Mutating a nanobody against an Actinomycetes response regulator

The target was a response regulator transcription factor from Actinomycetes.

Target sequence: MTTGTTRPSPSAHSTHAAYVAVAPQTLGRLRLLTVGSVELNLDGMAVRIAGRGVHMAPKEFELLAVLMQNAGRLLTRRQLLDAVWGEDYPDRNKTLDVHIRRLRRHLEVDPDAYARMRTVRGLGYVFDIAD

Starting nanobody, numbered sequentially rather than by an antibody scheme: DVQLVESGGGLVQPGGSLRLSCAASGFTSSIVAMGWFRQAPGKEREFIGAIKTFSGNKYYAISERGRFTISRDNSKNTLYLQMNSLRPEDTAVYYCAADDGWGINVRDPSNYAYWGQGTLVTVSS

Predicted structure:
């Protein structure tokens, strides 16, 4: 008996055929994360800024996604390194700084988007949500 | 409907090994992290390990370093936990969890919106 669990939904015991593929594009619209003019397609790992498609390397996309999903919150350098590069990634190299610089370069196409990427000196970074 | 189904639990002797599986199905969104947690009677749910699905980065509880290995089969959307050198203190219900929200802290249970029902592991002579 599962403690404290209520199952209000109908049973999911009826399993679809093994080849009913659940591809993201066949289940409806892809998830979009939008802050201002910056739009991420989280399922397709694609970026648009002010309506323009932007190519980003995988680590740049992951970093931007983490920042935008947490828009308005300060994320420390350790948090960002852990989330994107892993728990043992050393903080004393320039990897995070270089990737933040690359993100800013992408964001420069739109001054509003660029302004959202803020450094909090000595602590970390914020992707602003307020206009 | 979204499901996480754990399997592979059971009774095992101290020093033994066990491989847990977690099959994920029914997701309409991309899973970006999957993790294993456990809960012994009377204790808080404890982080064991997690994997980020796109990067393959793995995260382990400090106390489980070297005994447990997490892995994922992308083709089957299945998460595994290989547990070696099992001890009676490892006795617990083991839970699989999934994050589709790009959470910042894979070690925190609140990072995960989806949970399995758990599989019992008992380590006893």
């Amino acid at each position: 008996m599962t403690t404290g669990t209520t199952r209000p939904s109908p049973s999911a015991h009826s399993t679809h055929a093994a080849y009913v593929a659940v591809a993201p594009q066949t289940l409806g619209r892809l998830r979009l994360l939008t802050v201002g003019s910056v739009e991420l397609n989280l399922d397709g790992m694609a970026v648009r800024i002010a309506g323009r498609g932007v190519h980003m390397a995988p680590k740049e996309f992951e970093l931007l996604a983490v920042l935008m999903q947490n828009a308005g919150r300060l994320l420390t350098r350790r948090q960002l390194l852990d989330a994107v590069w892993g728990e043992d990634y050393p903080d004393r190299n320039k990897t995070l700084d270089v990737h933040i610089r690359r993100l800013r370069r992408h964001l420069e196409v739109d001054p509003d988007a660029y302004a959202r990427m803020r450094t909090v000196r000595g602590l970390g970074y914020v992707f602003d949500i307020a206009d | 409907d979204v499901q996480l189904v754990e399997s592979g639990g059971g009774l095992v002797q101290p020093g033994g090994s066990l491989r847990l599986s977690c099959a994920a199905s029914g997701f309409t969104s991309s899973i970006v992290a999957m993790g294993w947690f456990r809960q012994a009677p009377g204790k808080e749910r404890e982080f064991i390990g997690a994997i980020k699905t796109f990067s393959g980065n793995k995260y382990y509880a400090i106390s489980e370093r070297g005994r447990f290995t997490i892995s994922r089969d992308n083709s089957k959307n299945t998460l595994y936990l290989q547990m070696n050198s099992l001890r009676p203190e490892d006795t617990a219900v083991y839970y699989c969890a999934a994050d589709d929200g790009w959470g910042i802290n894979v070690r925190d249970p609140s990072n995960y919106a989806y949970w399995g029902q758990g599989t019992l592991v008992t380590v006893s002579s």

All structures and binding outcomes described here were predicted by computer, and none was measured.

1. The binder mutation I104P replaced a CDR3 isoleucine that rested against target L75 and A83. Computed binding went down relative to the starting design, which remained the reference (the best design so far). The variant could not be placed reliably on the target. Proline may have restricted the loop's backbone while offering less nonpolar surface.

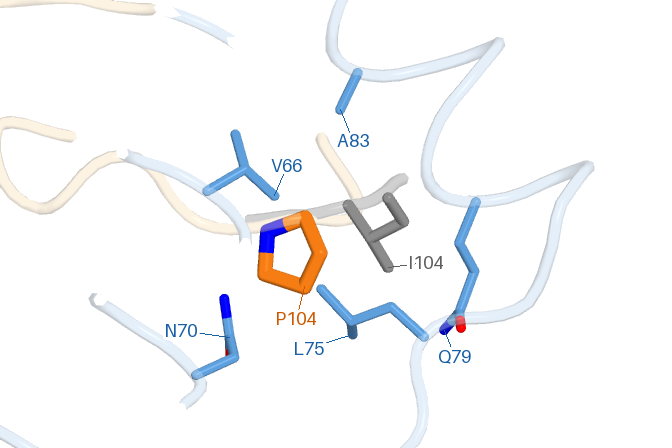
I104P, with the old side chain in gray, the new one in orange, and target residues including L75 and A83 in blue. Each close-up shows one of several predicted models, with close polar atoms joined by dashes; the text counts only contacts that most of the models share.

2. W102F shrank a CDR3 aromatic that lay against target L42, F61, E62 and A65. The modelled interaction got weaker. No dependable pose emerged, but phenylalanine lacks both the breadth and the polar NH of tryptophan, and either could have mattered on this partly polar surface.

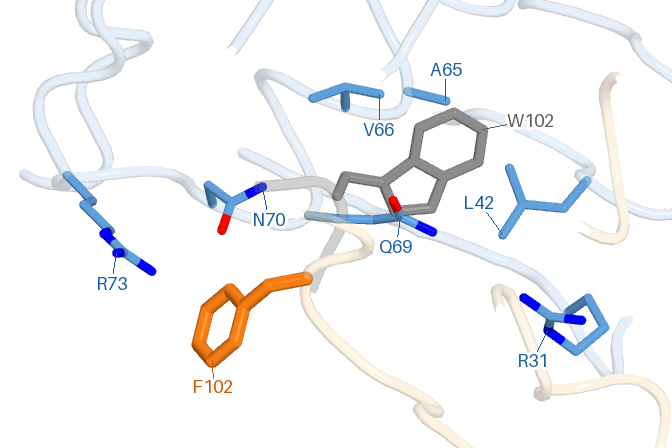
W102F beside target L42, A65, V66 and Q69.

3. S30D put an acid in CDR1, where serine had made a backbone hydrogen bond to target D43. The mutation was computed to be unfavorable. Its contacts were uncertain, although repulsion between the two aspartates was a plausible cause.

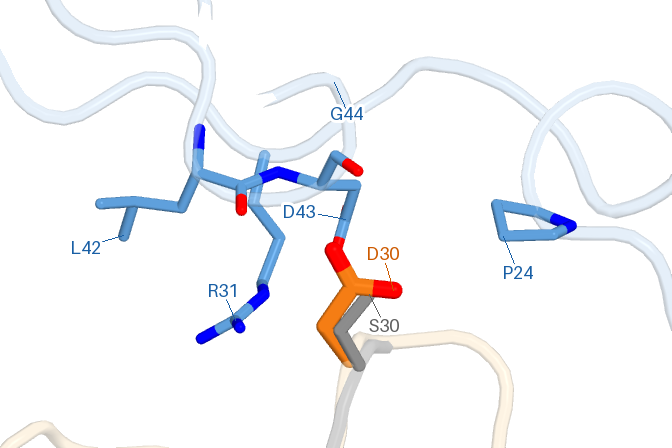
S30D overlaid on the reference pose, near target R31, L42 and D43.

4. K52R and G101L were made together. K52 in CDR2 had only grazed target A83, while the backbone of G101 in CDR3 had hydrogen-bonded to target Q69. Computed binding went up, and this variant became the reference. In a shifted pose, R52 lay against target A83 and hydrogen-bonded to its backbone. L101 lost the glycine's bond and brushed target H13, R31, L42 and Q69, while binder W102 gained target M45. Arginine's long reach and ready hydrogen donation may have helped, but neither mutation was tested alone.

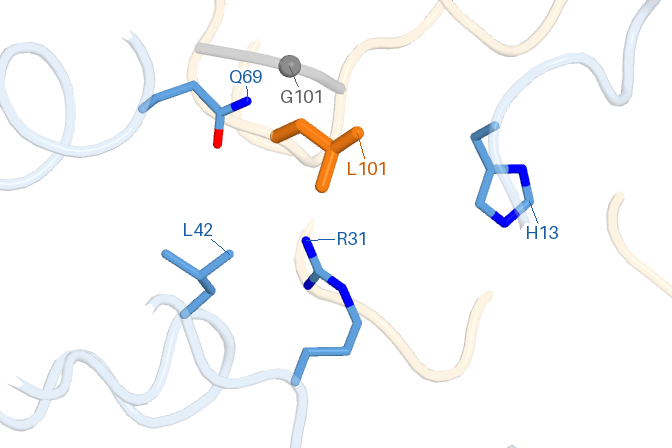
G101L among target H13, R31, L42 and Q69.

5. This variant combined S30D, S55L and Y59T. S30 had bonded to target D43, and S55 had skimmed target K59. Binder Y59 had hydrogen-bonded to the target backbone at D82 and A83 and leaned on D82, G86 and E87. The modelled interaction got much weaker, with no reliable placement. Threonine was probably too short to stand in for tyrosine, although S30D had already been unfavorable by itself.

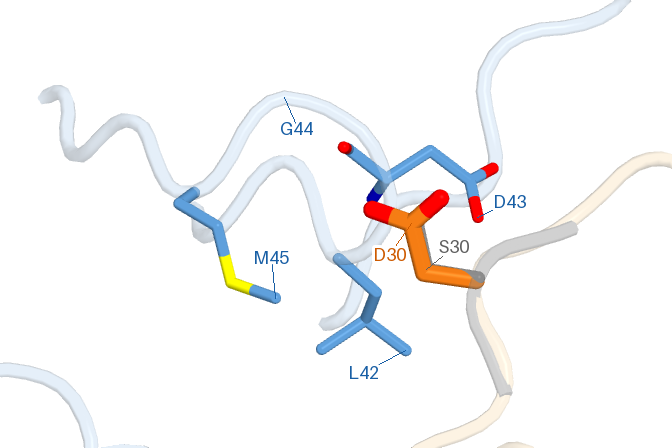
S30D overlaid on the reference pose, near target D43, G44 and M45.

6. W102Y changed the ring that contacted target L42, M45, F61, E62 and A65. Computed binding held about steady, and the reference kept tryptophan. Tyrosine retained target L42, E62 and A65, while binder I104 traded target A83 for L75. An aromatic ring with a polar group may have been sufficient here, though phenylalanine had been tested on a different reference.

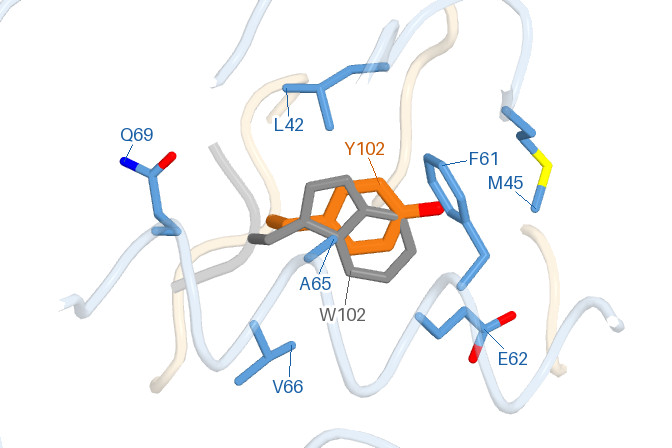
W102Y against target L42, M45, F61, E62 and A65.

7. W102M, I104F and R107N altered CDR3 together. W102 had covered the patch around target A65, I104 had touched target V66, N70 and A83, and R107 had formed salt bridges with target D82 and E87. The combination was computed to be highly unfavorable and gave no trustworthy pose. Loss of the broad ring, crowding at position 104 and loss of the positive charge were all possible causes.

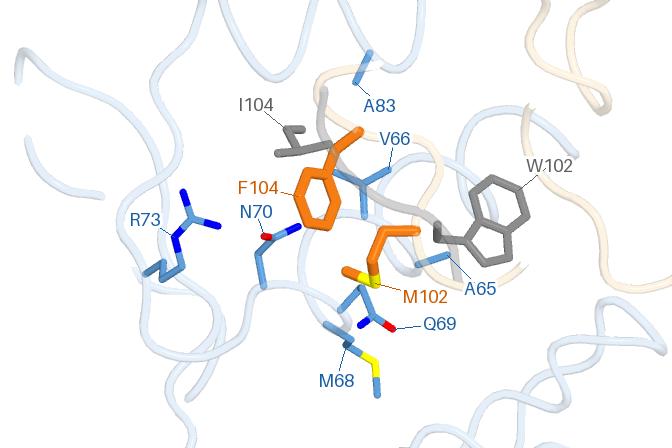
W102M and I104F overlaid on the reference pose, near target A65, V66, N70 and A83.

8. S110E replaced a CDR3 serine that had no lasting contact with the target. The modelled interaction was essentially unchanged, so the reference stood. The pose moved and E110 made a backbone hydrogen bond to target R7, which apparently brought little net benefit.

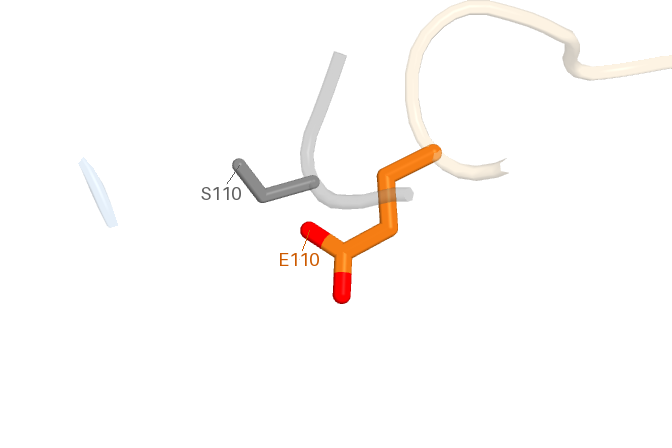
S110E, with no target residue near enough to be drawn.

9. K58E was paired with Y114V. K58 had lightly touched target E87, and Y114 had rested on target H13 and hydrogen-bonded to it. Computed binding stayed about level, and neither mutation was kept. E58 still grazed target E87, while V114 had no stable partner. As the pose shifted, binder F27 met target R29 and the binder Y60 backbone bonded to target E87, but binder S29 and S30 lost their contacts. These gains and losses may have cancelled.

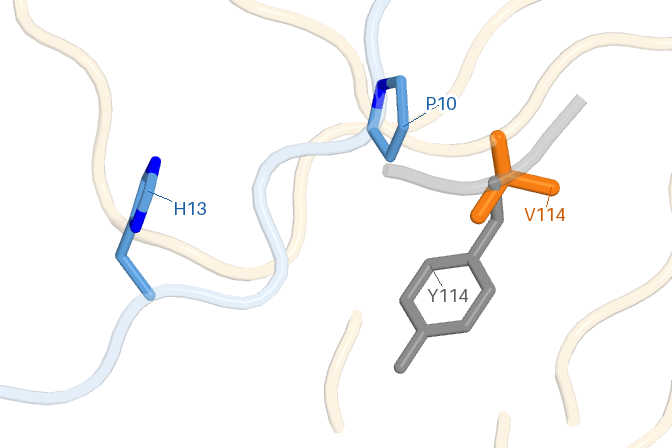
Y114V near target P10 and H13.

10. N57D, Y59F and R107L changed residues facing the target stretch from D82 to E87. N57 had bonded to the backbone of target V84 and touched G86, alongside the hydrogen bonds of binder Y59 and the salt bridges of R107. Computed binding went down sharply, leaving the pose unresolved. The likely reason was that all three mutations removed hydrogen-bond donors while making the binder more negative opposite an acidic surface.

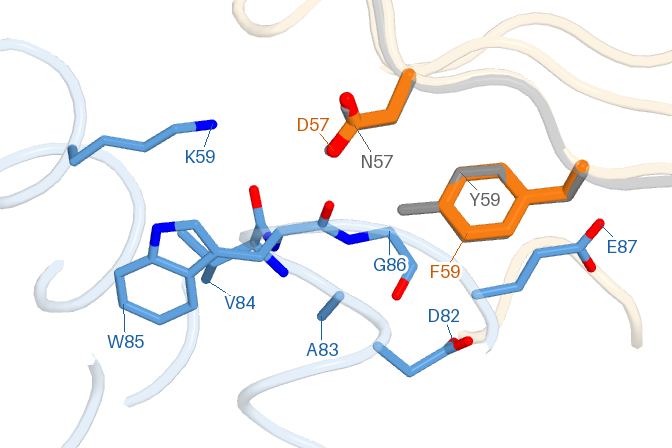
Y59F and N57D overlaid on the reference pose, near target D82, V84, G86 and E87.

11. T28N accompanied N57D and Y59W. T28 had made glancing contact with target D43, whereas N57 and Y59 had bonded to the target backbone from D82 to V84. The modelled interaction became far weaker, and no contacts could be assigned with confidence. Aspartate cannot donate a side-chain hydrogen bond as asparagine does, and tryptophan may have fitted poorly, but their effects were not separated.

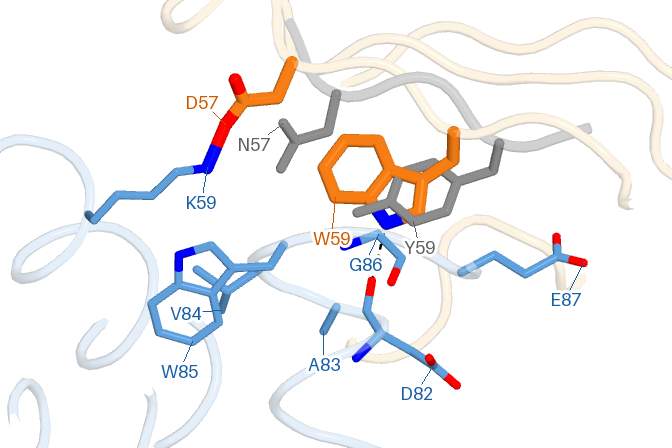
Y59W and N57D beside target D82, A83, V84 and E87.

12. F54L, S110E and A113S came together. F54 had lain against target M45 and E62, S110 had lacked a steady partner, and A113 had brushed target P10, S11 and H13. The modelled interaction got stronger, and all three mutations entered the reference. In the adjusted pose, L54 kept target M45, E110 grazed target H13, and S113 met target R7. The binder Y60 backbone also bonded to target E87. Since S110E alone had been neutral, the gain probably required at least one of the other mutations.

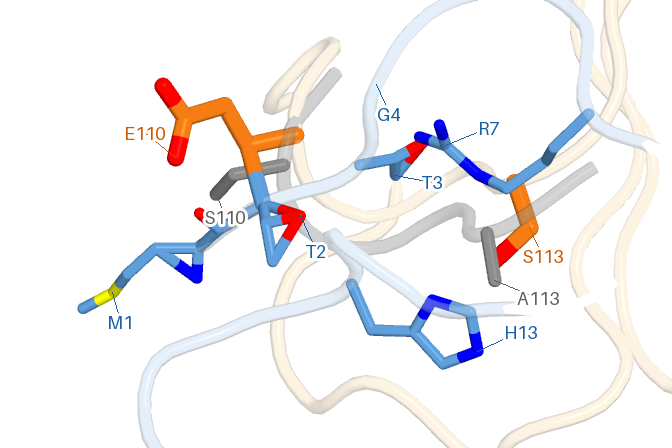
A113S and S110E near the target's N-terminal residues, including R7 and H13.

13. D100W, R107N and E110L removed charges from CDR3. D100 had engaged target R31 through packing, a backbone hydrogen bond and a salt bridge. R107 had paired with target D82 and E87, and E110 had just reached target H13. Computed binding fell steeply, with no credible pose. Losing salt bridges at two separate sites was a reasonable explanation, though tryptophan's bulk could also have interfered.

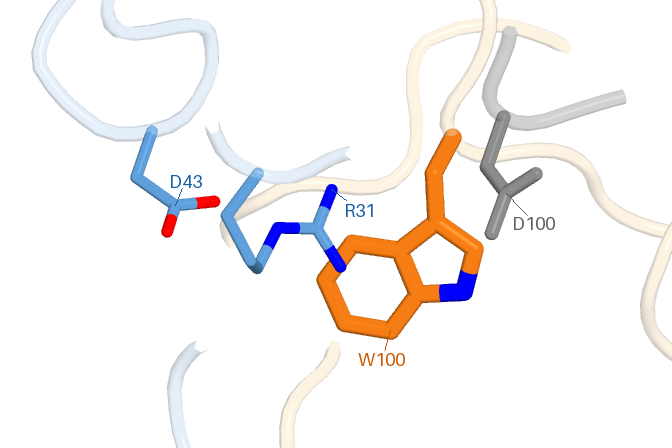
D100W near target R31 and D43.

14. N111R replaced a CDR3 asparagine with no persistent target contact. It was computed to be strongly unfavorable, and the binder's placement became uncertain. The contacts did not explain this result; the long, charged side chain may have disturbed the loop's shape.

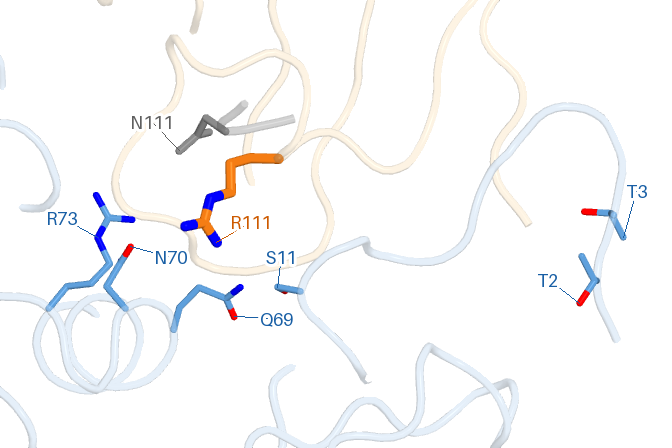
N111R near target S11, Q69, N70 and R73.

15. T28W and S29N were combined with D100M. T28 had skimmed target R29, while binder S29 and D100 had both contacted target R31. The modelled interaction weakened. In the altered pose, neither W28 nor N29 held a steady contact, and M100 kept only the backbone bond to target R31. Binder S30 bonded differently to target D43, and I104 gained target L75. Reduced packing and charge pairing around target R31 probably outweighed that gain.

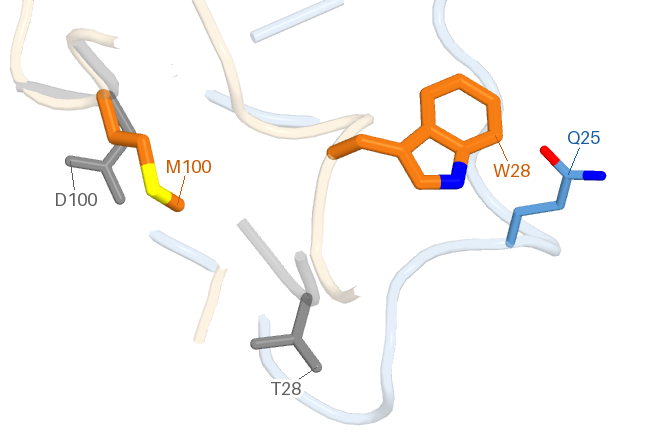
D100M and T28W near target Q25, with the earlier binder overlaid on the new pose.

16. T28A and E110M replaced residues that had lightly touched target R29 and H13, respectively. Computed binding went down. Neither new residue found a stable partner, and the pose moved. Binder D1 gained a salt bridge to target R29, but binder S29 and S30 lost their contacts with target R31 and D43, which may have accounted for the decline.

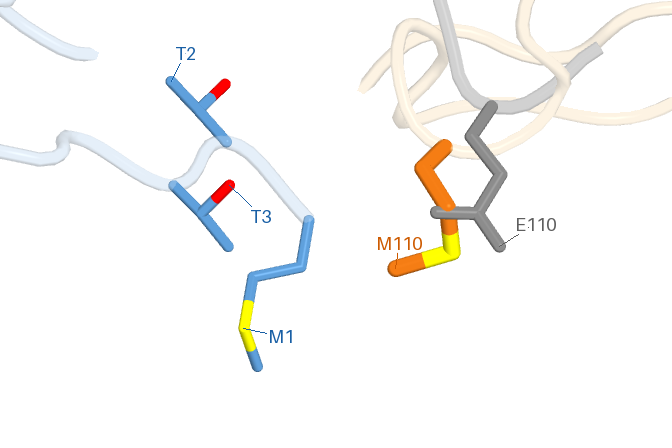
E110M near target M1, T2 and T3.

17. T28Q and E110H put polar side chains at the same positions, where the old residues had grazed target R29 and H13. The pair was computed to be unfavorable. Q28 still brushed target R29, H110 had no regular contact, and the shifted pose lost the bond from binder Y60 to target E87. Either mutation may have acted indirectly, by changing how the binder sat.

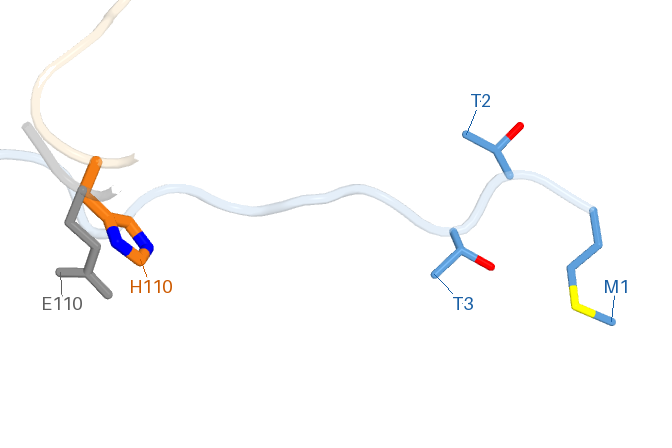
E110H near target M1, T2 and T3.

18. N105D introduced an acid at a CDR3 position that had made no consistent target contact. Computed binding went up, making this variant the reference. The pose shifted, binder I104 gained target L75, and D105 lay close to target D82. Neighboring acids normally repel, so the new residue's own contacts did not explain the gain. Better seating of I104 was one possibility.

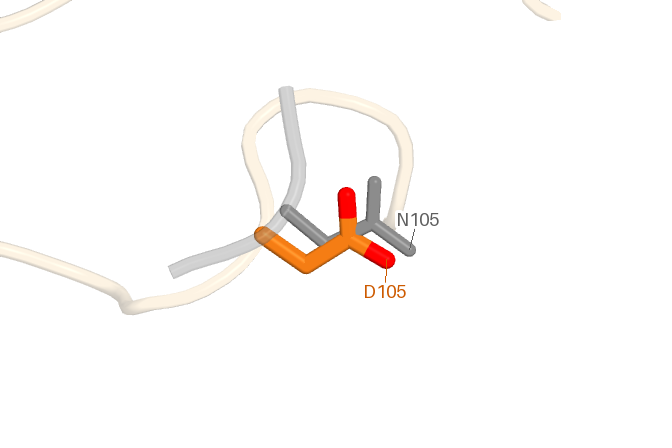
N105D, with no target residue within drawing range.

The best design overall was variant 18, carrying K52R, F54L, G101L, N105D, S110E and A113S. Its modelled interaction was far stronger than that of the starting nanobody, and its interface was predicted with confidence.

Final sequence: DVQLVESGGGLVQPGGSLRLSCAASGFTSSIVAMGWFRQAPGKEREFIGAIRTLSGNKYYAISERGRFTISRDNSKNTLYLQMNSLRPEDTAVYYCAADDLWGIDVRDPENYSYWGQGTLVTVSS

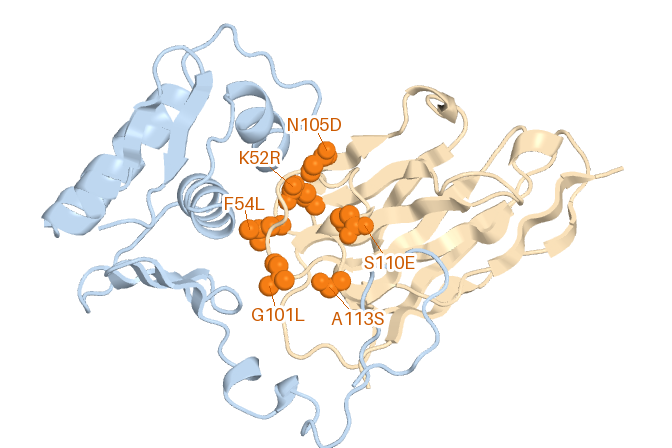
The final complex, with the target in pale blue, the binder in pale orange and the mutated side chains as orange spheres.

The predictions favored hydrogen-bond donors and positive charge facing the target's acidic stretch from D82 to E87. Binder R52, N57 and Y59 bonded to its backbone, and R107 paired with its acids. Beside that stretch, they favored nonpolar packing: tryptophan or tyrosine at binder position 102 against target E62 and A65, isoleucine at 104 against target V66, L75 and Q79, and a hydrophobic residue such as leucine at 54 against target M45. Binder S29 and D100 suited target R31, and a neutral serine at 30 suited target D43. Aspartate at binder position 105 was preferred to asparagine, for no clear structural reason.

The predictions argued against proline at binder position 104, phenylalanine at 102, aspartate at 30 and arginine at 111, each tested alone. They also disfavored every variant that replaced binder T28, N57, Y59, D100, R107 or the acquired E110, although those mutations came in groups and their individual costs remained unknown.